# Fitting a Miniprotein to a C-Type Lysozyme Inhibitor Domain

A protein surface rich in asparagine, serine and glycine poses a problem: its polar groups are already served by water, and its smallest residues offer little to grip. This site, on a C-type lysozyme inhibitor domain-containing protein, spreads such residues across strands and loops, among a few tyrosines and isoleucines. The binder is an 83-residue helical miniprotein. All structures here, and all verdicts on binding, come from computation rather than measurement.

Target sequence: MKMWTLAKMSVAAAALSFAASAASASEITIKLPDSVKVSTNSILYKCGAKDLSVTYYNAGDISLAKLELEDETVVASNVISGSGAKYAGSVYIWWTKGKTASLYNLIDNPEEDKPISCVEQ

Starting binder: SESELAQEAKTDKKARLELEAIYQKASNAALAETGKRYDFDFDDFLKILAKLGYKDLEELRKHAKEPEFMKAVVAEIKKLEEQ

Here is the predicted structure of the unmutated complex.
Amino acid sequence: MKMWTLAKMSVAAAALSFAASAASASEITIKLPDSVKVSTNSILYKCGAKDLSVTYYNAGDISLAKLELEDETVVASNVISGSGAKYAGSVYIWWTKGKTASLYNLIDNPEEDKPISCVEQ
Amino acid sequence: SESELAQEAKTDKKARLELEAIYQKASNAALAETGKRYDFDFDDFLKILAKLGYKDLEELRKHAKEPEFMKAVVAEIKKLEEQ
């Protein structure tokens, strides 16, 4: 049996060409002084049978929570509270205390007495 | 006995709100450093300030914007975590 079939596999040093995707996500950009350090922290919560991903942004005096709700994304700003960490955005209050949190929808629950209870996973 | 900060927080609404604002920043600074939301309340925060030697609001205002202040507060918050 003869020999050698040279399949010339080019040794490509394939430069991994990262082609930019044709579609990109929308973004909001807030420019801050170079001295301001930005922190991003994601926490997954279980809220009854559903998951809620919350991403916390901290940069100087800015503190935001991005709530990945089932039908929308909401950005809530940290507001004053003597207990836990409270965030307000749109019709929502997101109120964390340690590993627990409460989600209020002020349209569905204007008395603020029946939040959805959530627990960090 | 109760610190002057604690007395100011009970008797002066403006002082209470100022201290609550710093308490929120401390909670957010701890989250930013560790990725954890710590379970500590306003009374725990006042005890931390007293432990660190901030005996009244005037003294606190001198130092509250210094990086060393928040670093020390976060270190004390981390000690509150249960074993």

Every mutation is made in the binder and compared with the parent sequence, the best design up to that point.

## Design 1

The modeling suggests that Asn28→Gln + Leu31→Ile greatly loosens binding, leaving no reliable bound arrangement. In the parent's second helix, Asn28 hydrogen-bonds to target Ser63, Asn78 and Tyr87, while Leu31 rests against target Asn41 and Tyr56. A longer amide or a β-branched side chain could spoil this fit, but their effects cannot be separated.

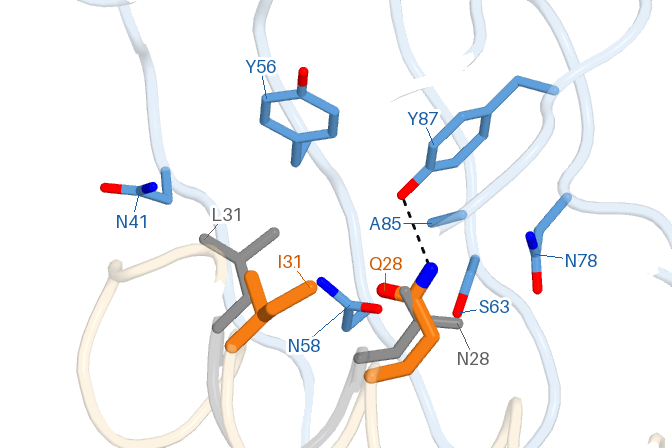
Asn28→Gln + Leu31→Ile near target Asn41, Tyr56, Ser63 and Asn78, with old side chains gray, new ones orange and target residues blue. Only one of the repeated predictions is pictured each time, with dashes for its possible hydrogen bonds; a bond that most other predictions lack is treated as absent in the text.

## Design 2

With Glu20→Val + Tyr23→Trp + Leu31→Gln + Arg37→Ala, predicted binding comes out far weaker, and the binder cannot be placed with confidence. The parent's Glu20 and Tyr23 line the target loop around Gly82, and its Arg37 reaches target Ala85, Tyr87 and Gly98. Disturbing these and Leu31 together probably removes too much support.

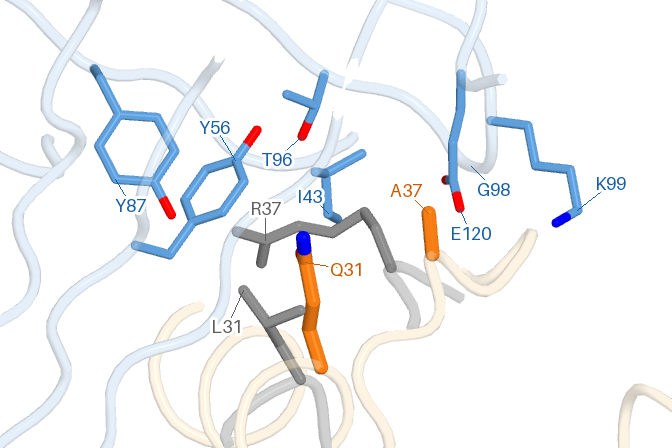
Arg37→Ala + Leu31→Gln, overlaid on the parent's pose, near target Tyr56, Tyr87 and Gly98.

## Design 3

Engineered into the parent, Glu20→Thr + Ala21→Tyr + Arg37→Trp + Lys65→Asp is predicted to tighten binding. Trp37, in a binder loop, spreads over target Tyr56, Ala85, Tyr87, Thr96 and Gly98 and hydrogen-bonds to Tyr56, a broader footprint than arginine's. Thr20 stays against target Ile80 and Ser81, Tyr21 hydrogen-bonds to target Asp61, and Asp65 makes no lasting contact.

Binder Phe42 gains a backbone hydrogen bond to target Gly82, while binder Gln24, Lys25 and Asn28 each give up a polar interaction. No one mutation can be credited here, and all four carry forward.

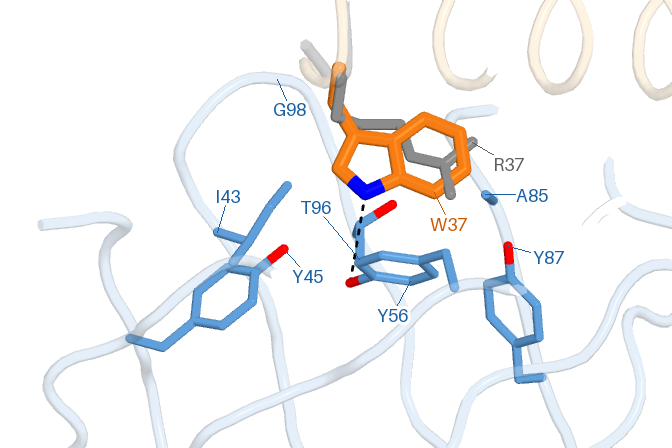
Arg37→Trp beside target Tyr56, Ala85, Tyr87, Thr96 and Gly98.

## Design 4

Introduce Phe42→Leu and the prediction is an improvement in binding. Both residues, at the binder's third helix, lie against target Gly82 and share a backbone hydrogen bond with it, so their own contacts do not explain the gain. Binder Asp39 and Asp41 now meet target Gly98 and Ser83, respectively, perhaps because the smaller leucine lets the neighboring loop settle. Leu42 is retained.

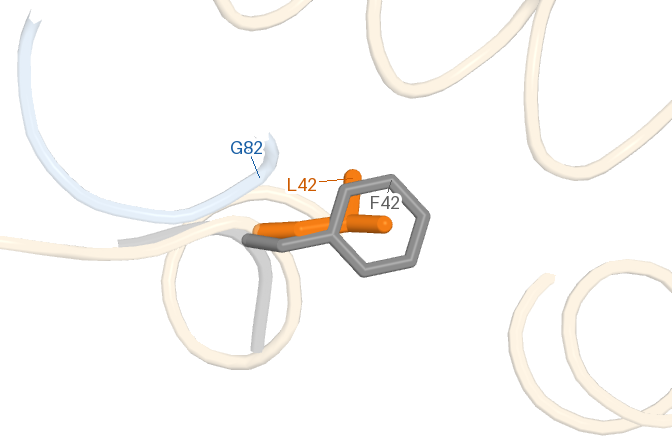
Phe42→Leu beside target Gly82.

## Design 5

Leu31→Met + Ala64→Val in the binder is expected to raise affinity. Leu31 contacts only target Tyr56 in this parent, whereas the longer, flexible methionine also reaches target Asn41, and binder Ala32 settles against target Asn58. Val64 has no lasting contact, making Met31 the likelier, though unproven, contributor. Both join the parent sequence.

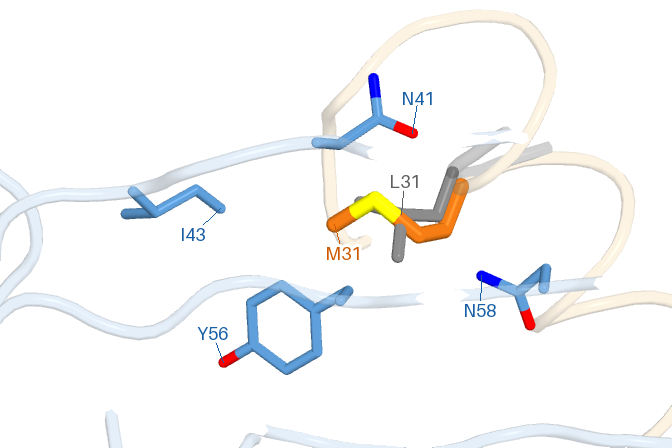
Leu31→Met near target Asn41, Ile43, Tyr56 and Asn58.

## Design 6

When it comes to Ala32→Asn, modeled binding gets worse. Alanine simply rests against target Asn58; asparagine hydrogen-bonds to it and also touches target Ser39. Yet binder Asn28 loses its bond to target Ser63. The added polar contact apparently fails to repay that loss and the cost of stripping water from an amide.

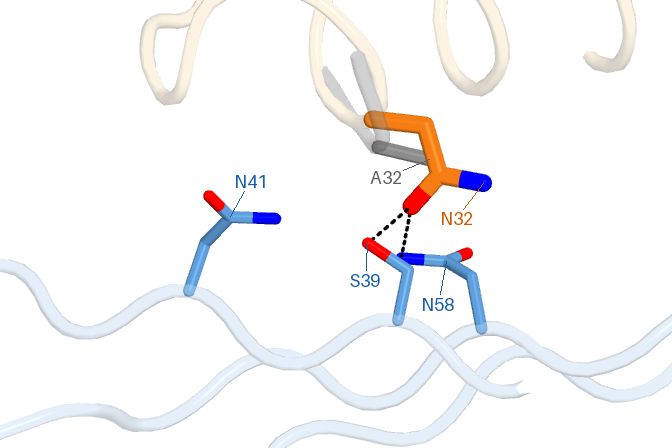
Ala32→Asn near target Ser39, Asn41 and Asn58.

## Design 7

The modeled complex suggests that Tyr23→Phe loosens binding. The ring still covers target Gly82 and Ser83, but without a hydroxyl it cannot hydrogen-bond to the backbone of target Gly84. Binder Asp39 also leaves target Gly98. The hydroxyl seems to fasten the ring to a loop whose main polar handles are backbone atoms.

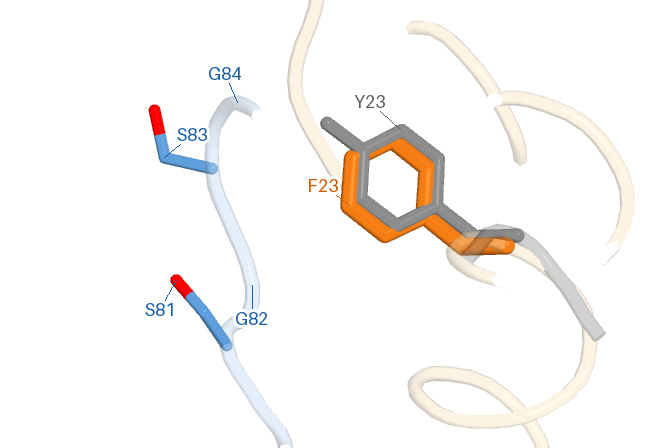
Tyr23→Phe beside target Gly82, Ser83 and Gly84.

## Design 8

With Tyr21→Phe + Lys25→Phe + Asn28→Trp + Ala32→Leu, computed binding is much weaker, and no credible complex emerges. Tyr21 is by now peripheral, but the parent's Lys25 forms a salt bridge with target Asp61, and its Asn28 bonds to target Ser63 and Asn78. Bulky hydrophobic replacements plausibly crowd this polar patch and leave its groups unpaired.

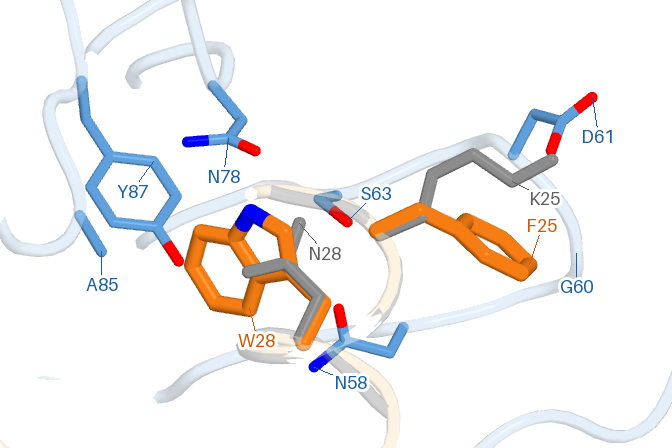
Asn28→Trp + Lys25→Phe, overlaid on the parent's pose, near target Asp61, Ser63 and Asn78.

## Design 9

Engineered into the parent, Tyr38→Phe is predicted to preserve binding. Either ring only grazes target Gly98, so this hydroxyl, unlike that of binder Tyr23, appears dispensable. The parent keeps its tyrosine.

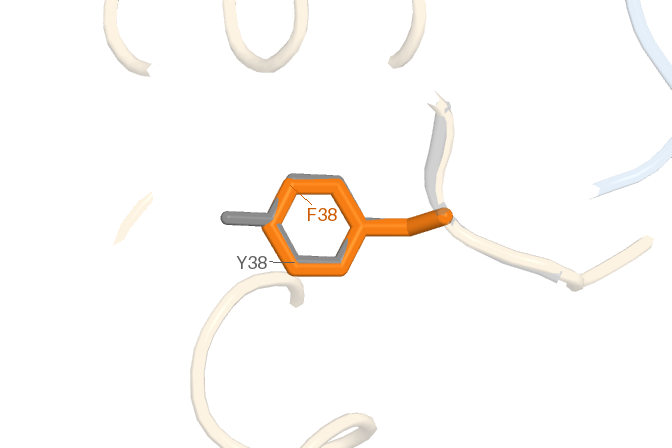
Tyr38→Phe, with no target residue close enough to draw.

## Design 10

Introduce Leu17→Asp + Met31→Tyr + Tyr38→Glu + Leu42→Phe and the forecast is a steep decline in binding, with no dependable docking geometry. Leu17 and Tyr38 hardly meet the target, but acids in their place might unsettle the binder's own fold. A rigid ring may also fit poorly where Met31 meets target Asn41 and Tyr56, and Phe42 undoes an earlier gain. The cause remains unresolved.

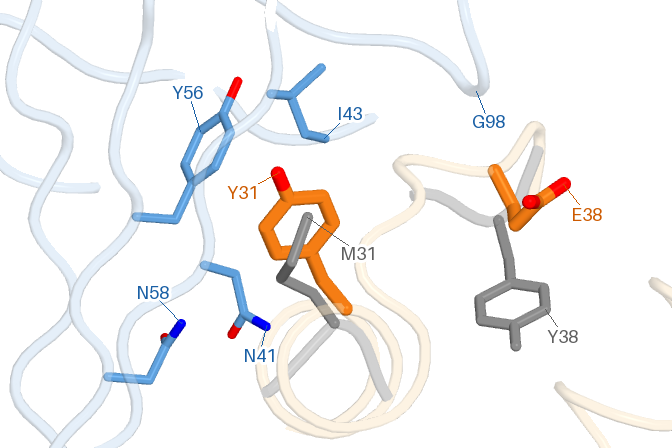
Met31→Tyr + Tyr38→Glu, overlaid on the parent's pose, near target Asn41, Tyr56 and Gly98.

## Design 11

Asn28→Gln + Asp41→Glu in the binder is expected to lower affinity. Gln28 keeps the hydrogen bond to target Asn78 but loses the one to target Ser63. Glu41 adds a bond to target Ser83, and binder Lys25 adds one to the backbone of target Asp61, without making up the deficit. The shorter amide may better match the spacing of its partners, although the mutation is not isolated.

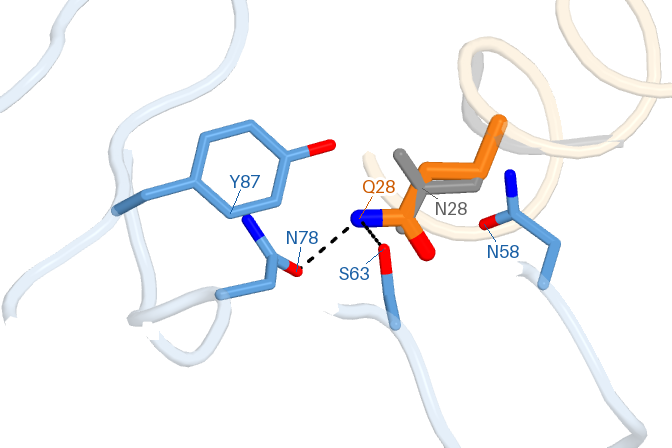
Asn28→Gln near target Ser63, Asn78 and Tyr87.

## Design 12

As for Met31→Gln + Asp39→Val, predicted binding gets much worse. Gln31 stays against target Tyr56 but releases target Asn41, and Val39 only brushes target Gly98, where aspartate sat closely. A new bond from the backbone of binder Ala32 to target Ser39 does not compensate. Methionine's nonpolar surface may matter, but either mutation could be responsible.

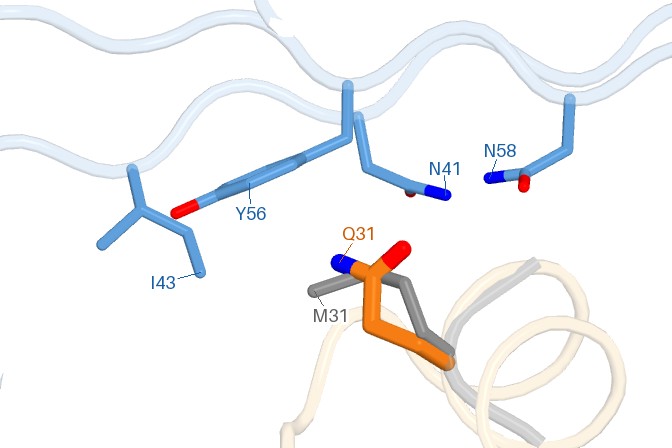
Met31→Gln near target Asn41, Ile43, Tyr56 and Asn58.

## Design 13

The modeled complex suggests that Tyr23→His loosens binding sharply. The smaller ring scarcely reaches target Gly82 and Ser83 and makes no bond to Gly84. Binder Thr20, Asp39 and Asp41 lose contacts too. Since phenylalanine costs less, the tyrosine's ring probably matters as well as its hydroxyl.

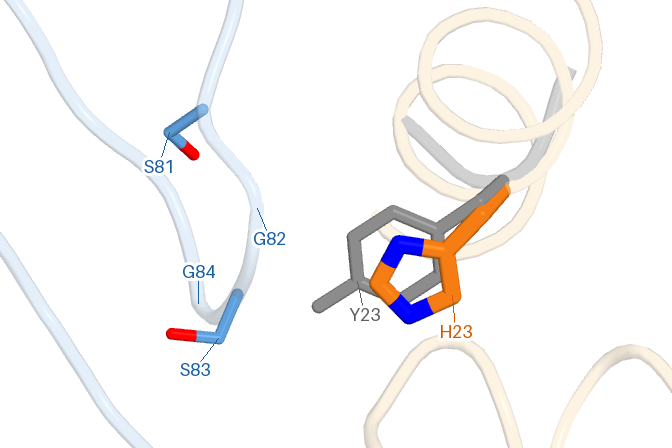
Tyr23→His beside target Gly82, Ser83 and Gly84.

## Design 14

With Tyr23→Phe + Glu81→Lys, binding is computed to be weaker than the parent's. Phe23 again keeps its ring contacts and forfeits the bond to target Gly84. Binder Lys81, in the fifth helix, has no lasting target contact, and a new contact between binder Asp39 and target Lys97 brings no rescue. This agrees with Design 7.

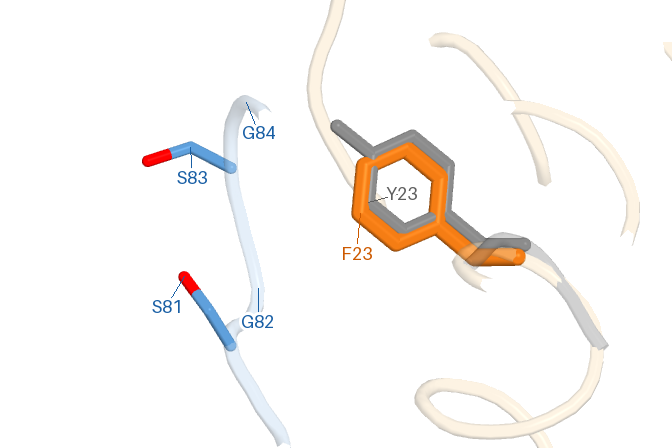
Tyr23→Phe along the target loop from Ser81 to Gly84.

## Design 15

Engineered into the parent, Leu17→Val + Gln24→Ile + Lys25→Arg + Gly35→Leu is predicted to loosen binding severely, and the binder's placement becomes uncertain. Isoleucine cannot reproduce Gln24's hydrogen bonds to target Asn78 and the Ser81 backbone. Leucine may also strain the binder loop at Gly35, near target Asn41 and Ile43. The other substitutions are more conservative, but none is tested alone.

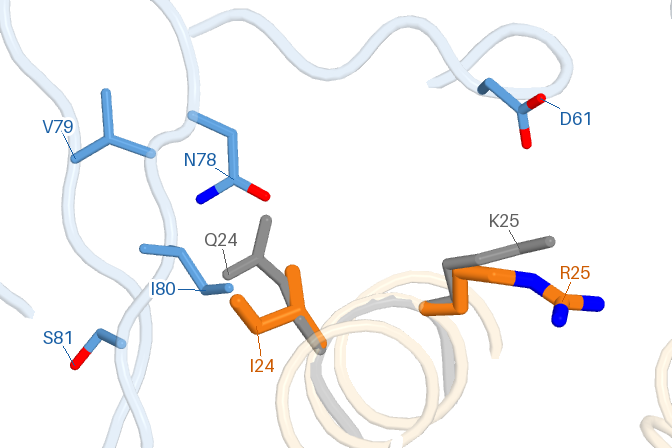
Gln24→Ile + Lys25→Arg, overlaid on the parent's pose, near target Asp61, Asn78 and Ser81.

## Design 16

Introduce Tyr21→Arg + Trp37→Phe and the model shows essentially no shift in binding. Phe37 loses the hydrogen bond to target Tyr56 but covers the same patch and adds target Ile43. Arg21 bonds to the backbone of target Asp61, while binder Gln24 loses its bond to target Ser81 and binder Asp39 leaves target Gly98. An aromatic ring may suffice at position 37, unless Arg21 masks a loss. The parent stands.

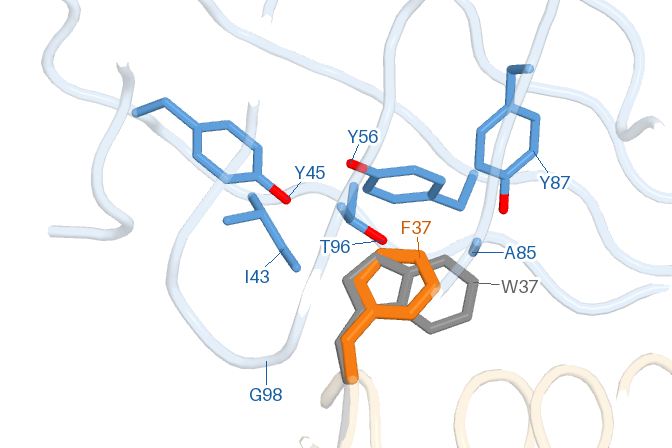
Trp37→Phe beside target Ile43, Tyr56, Tyr87 and Thr96.

## Design 17

Tyr21→Asp + Tyr23→Gln + Tyr38→Val + Leu42→Met in the binder is expected to lower affinity greatly. Asp21 and Val38 remain marginal, but Gln23 loses steady contact with the target, and Met42 loses the backbone bond to target Gly82. Binder Thr20 also slips from target Ser81. A general release of this target loop is the likely explanation.

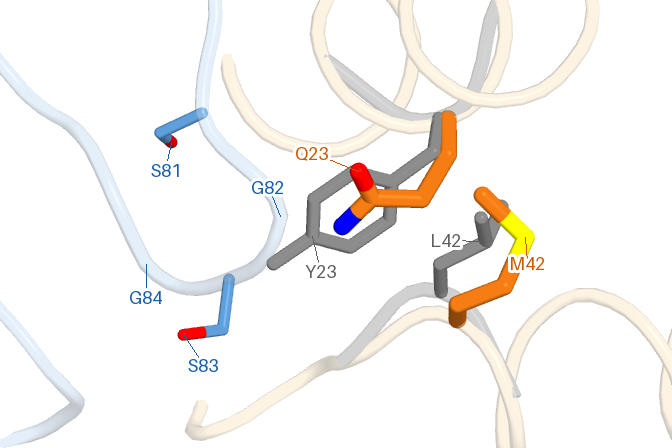
Tyr23→Gln + Leu42→Met along the target loop from Ser81 to Gly84.

## Design 18

When it comes to Trp37→Arg, predicted binding gets worse. Arginine contacts target Ala85 and Gly98 and hydrogen-bonds to Tyr87, but abandons Tyr56 and Thr96. Binder Tyr23, Gln24 and Ala32 also lose some packing. This reversal isolates tryptophan's advantage, which probably comes from its broad, flat face.

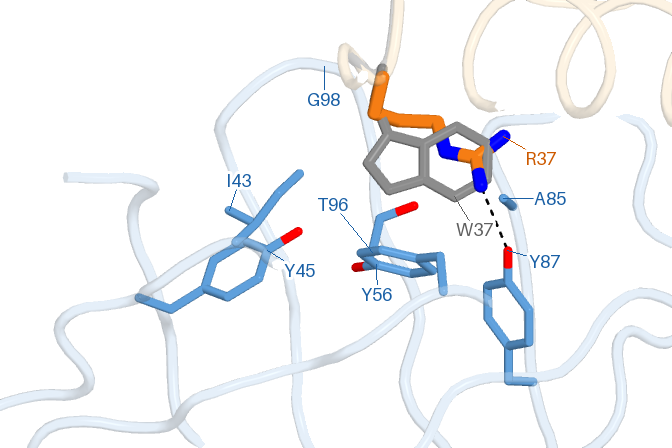
Trp37→Arg beside target Tyr56, Ala85, Tyr87 and Gly98.

## What the target asks of a binder

The best overall is Design 5, which carries Glu20→Thr + Ala21→Tyr + Leu31→Met + Arg37→Trp + Phe42→Leu + Ala64→Val + Lys65→Asp. It is predicted to bind far better than the starting binder, with a confidently modeled interface.

Final binder: SESELAQEAKTDKKARLELTYIYQKASNAAMAETGKWYDFDLDDFLKILAKLGYKDLEELRKHVDEPEFMKAVVAEIKKLEEQ

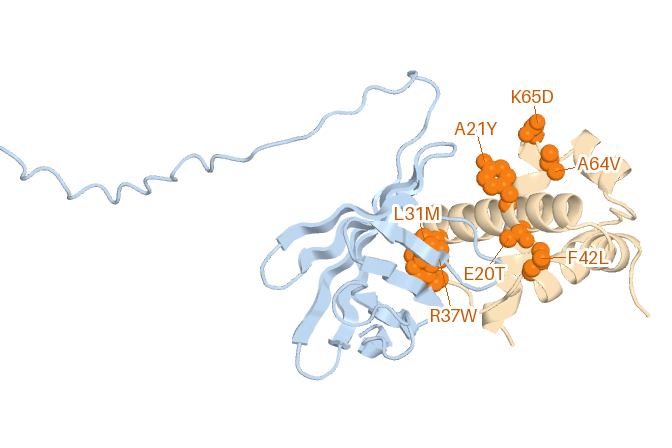
The final complex, with the target pale blue, the binder pale orange and side chains that differ from the start as orange spheres.

The predictions favor an aromatic residue at binder position 37, tryptophan or possibly phenylalanine, over target Tyr56 and Tyr87, with flexible, nonpolar Met31 nearby. Along the target loop from Ile80 to Gly84, they favor binder Tyr23 for both ring and hydroxyl, and Leu42 over phenylalanine, with Thr20 alongside.

Between these regions, the favored binder stays polar: Gln24 for target Asn78 and Ser81, Lys25 for target Asp61, and Asn28 for target Ser63 and Asn78, though the evidence comes from combined mutations. Binder positions 21 and 38 appear to allow some variation.

The predictions argue against replacing Tyr23, returning to arginine at 37, putting bulky hydrophobic residues on the polar patch, or exchanging the small Ala32 for an amide that gains one hydrogen bond at the expense of another.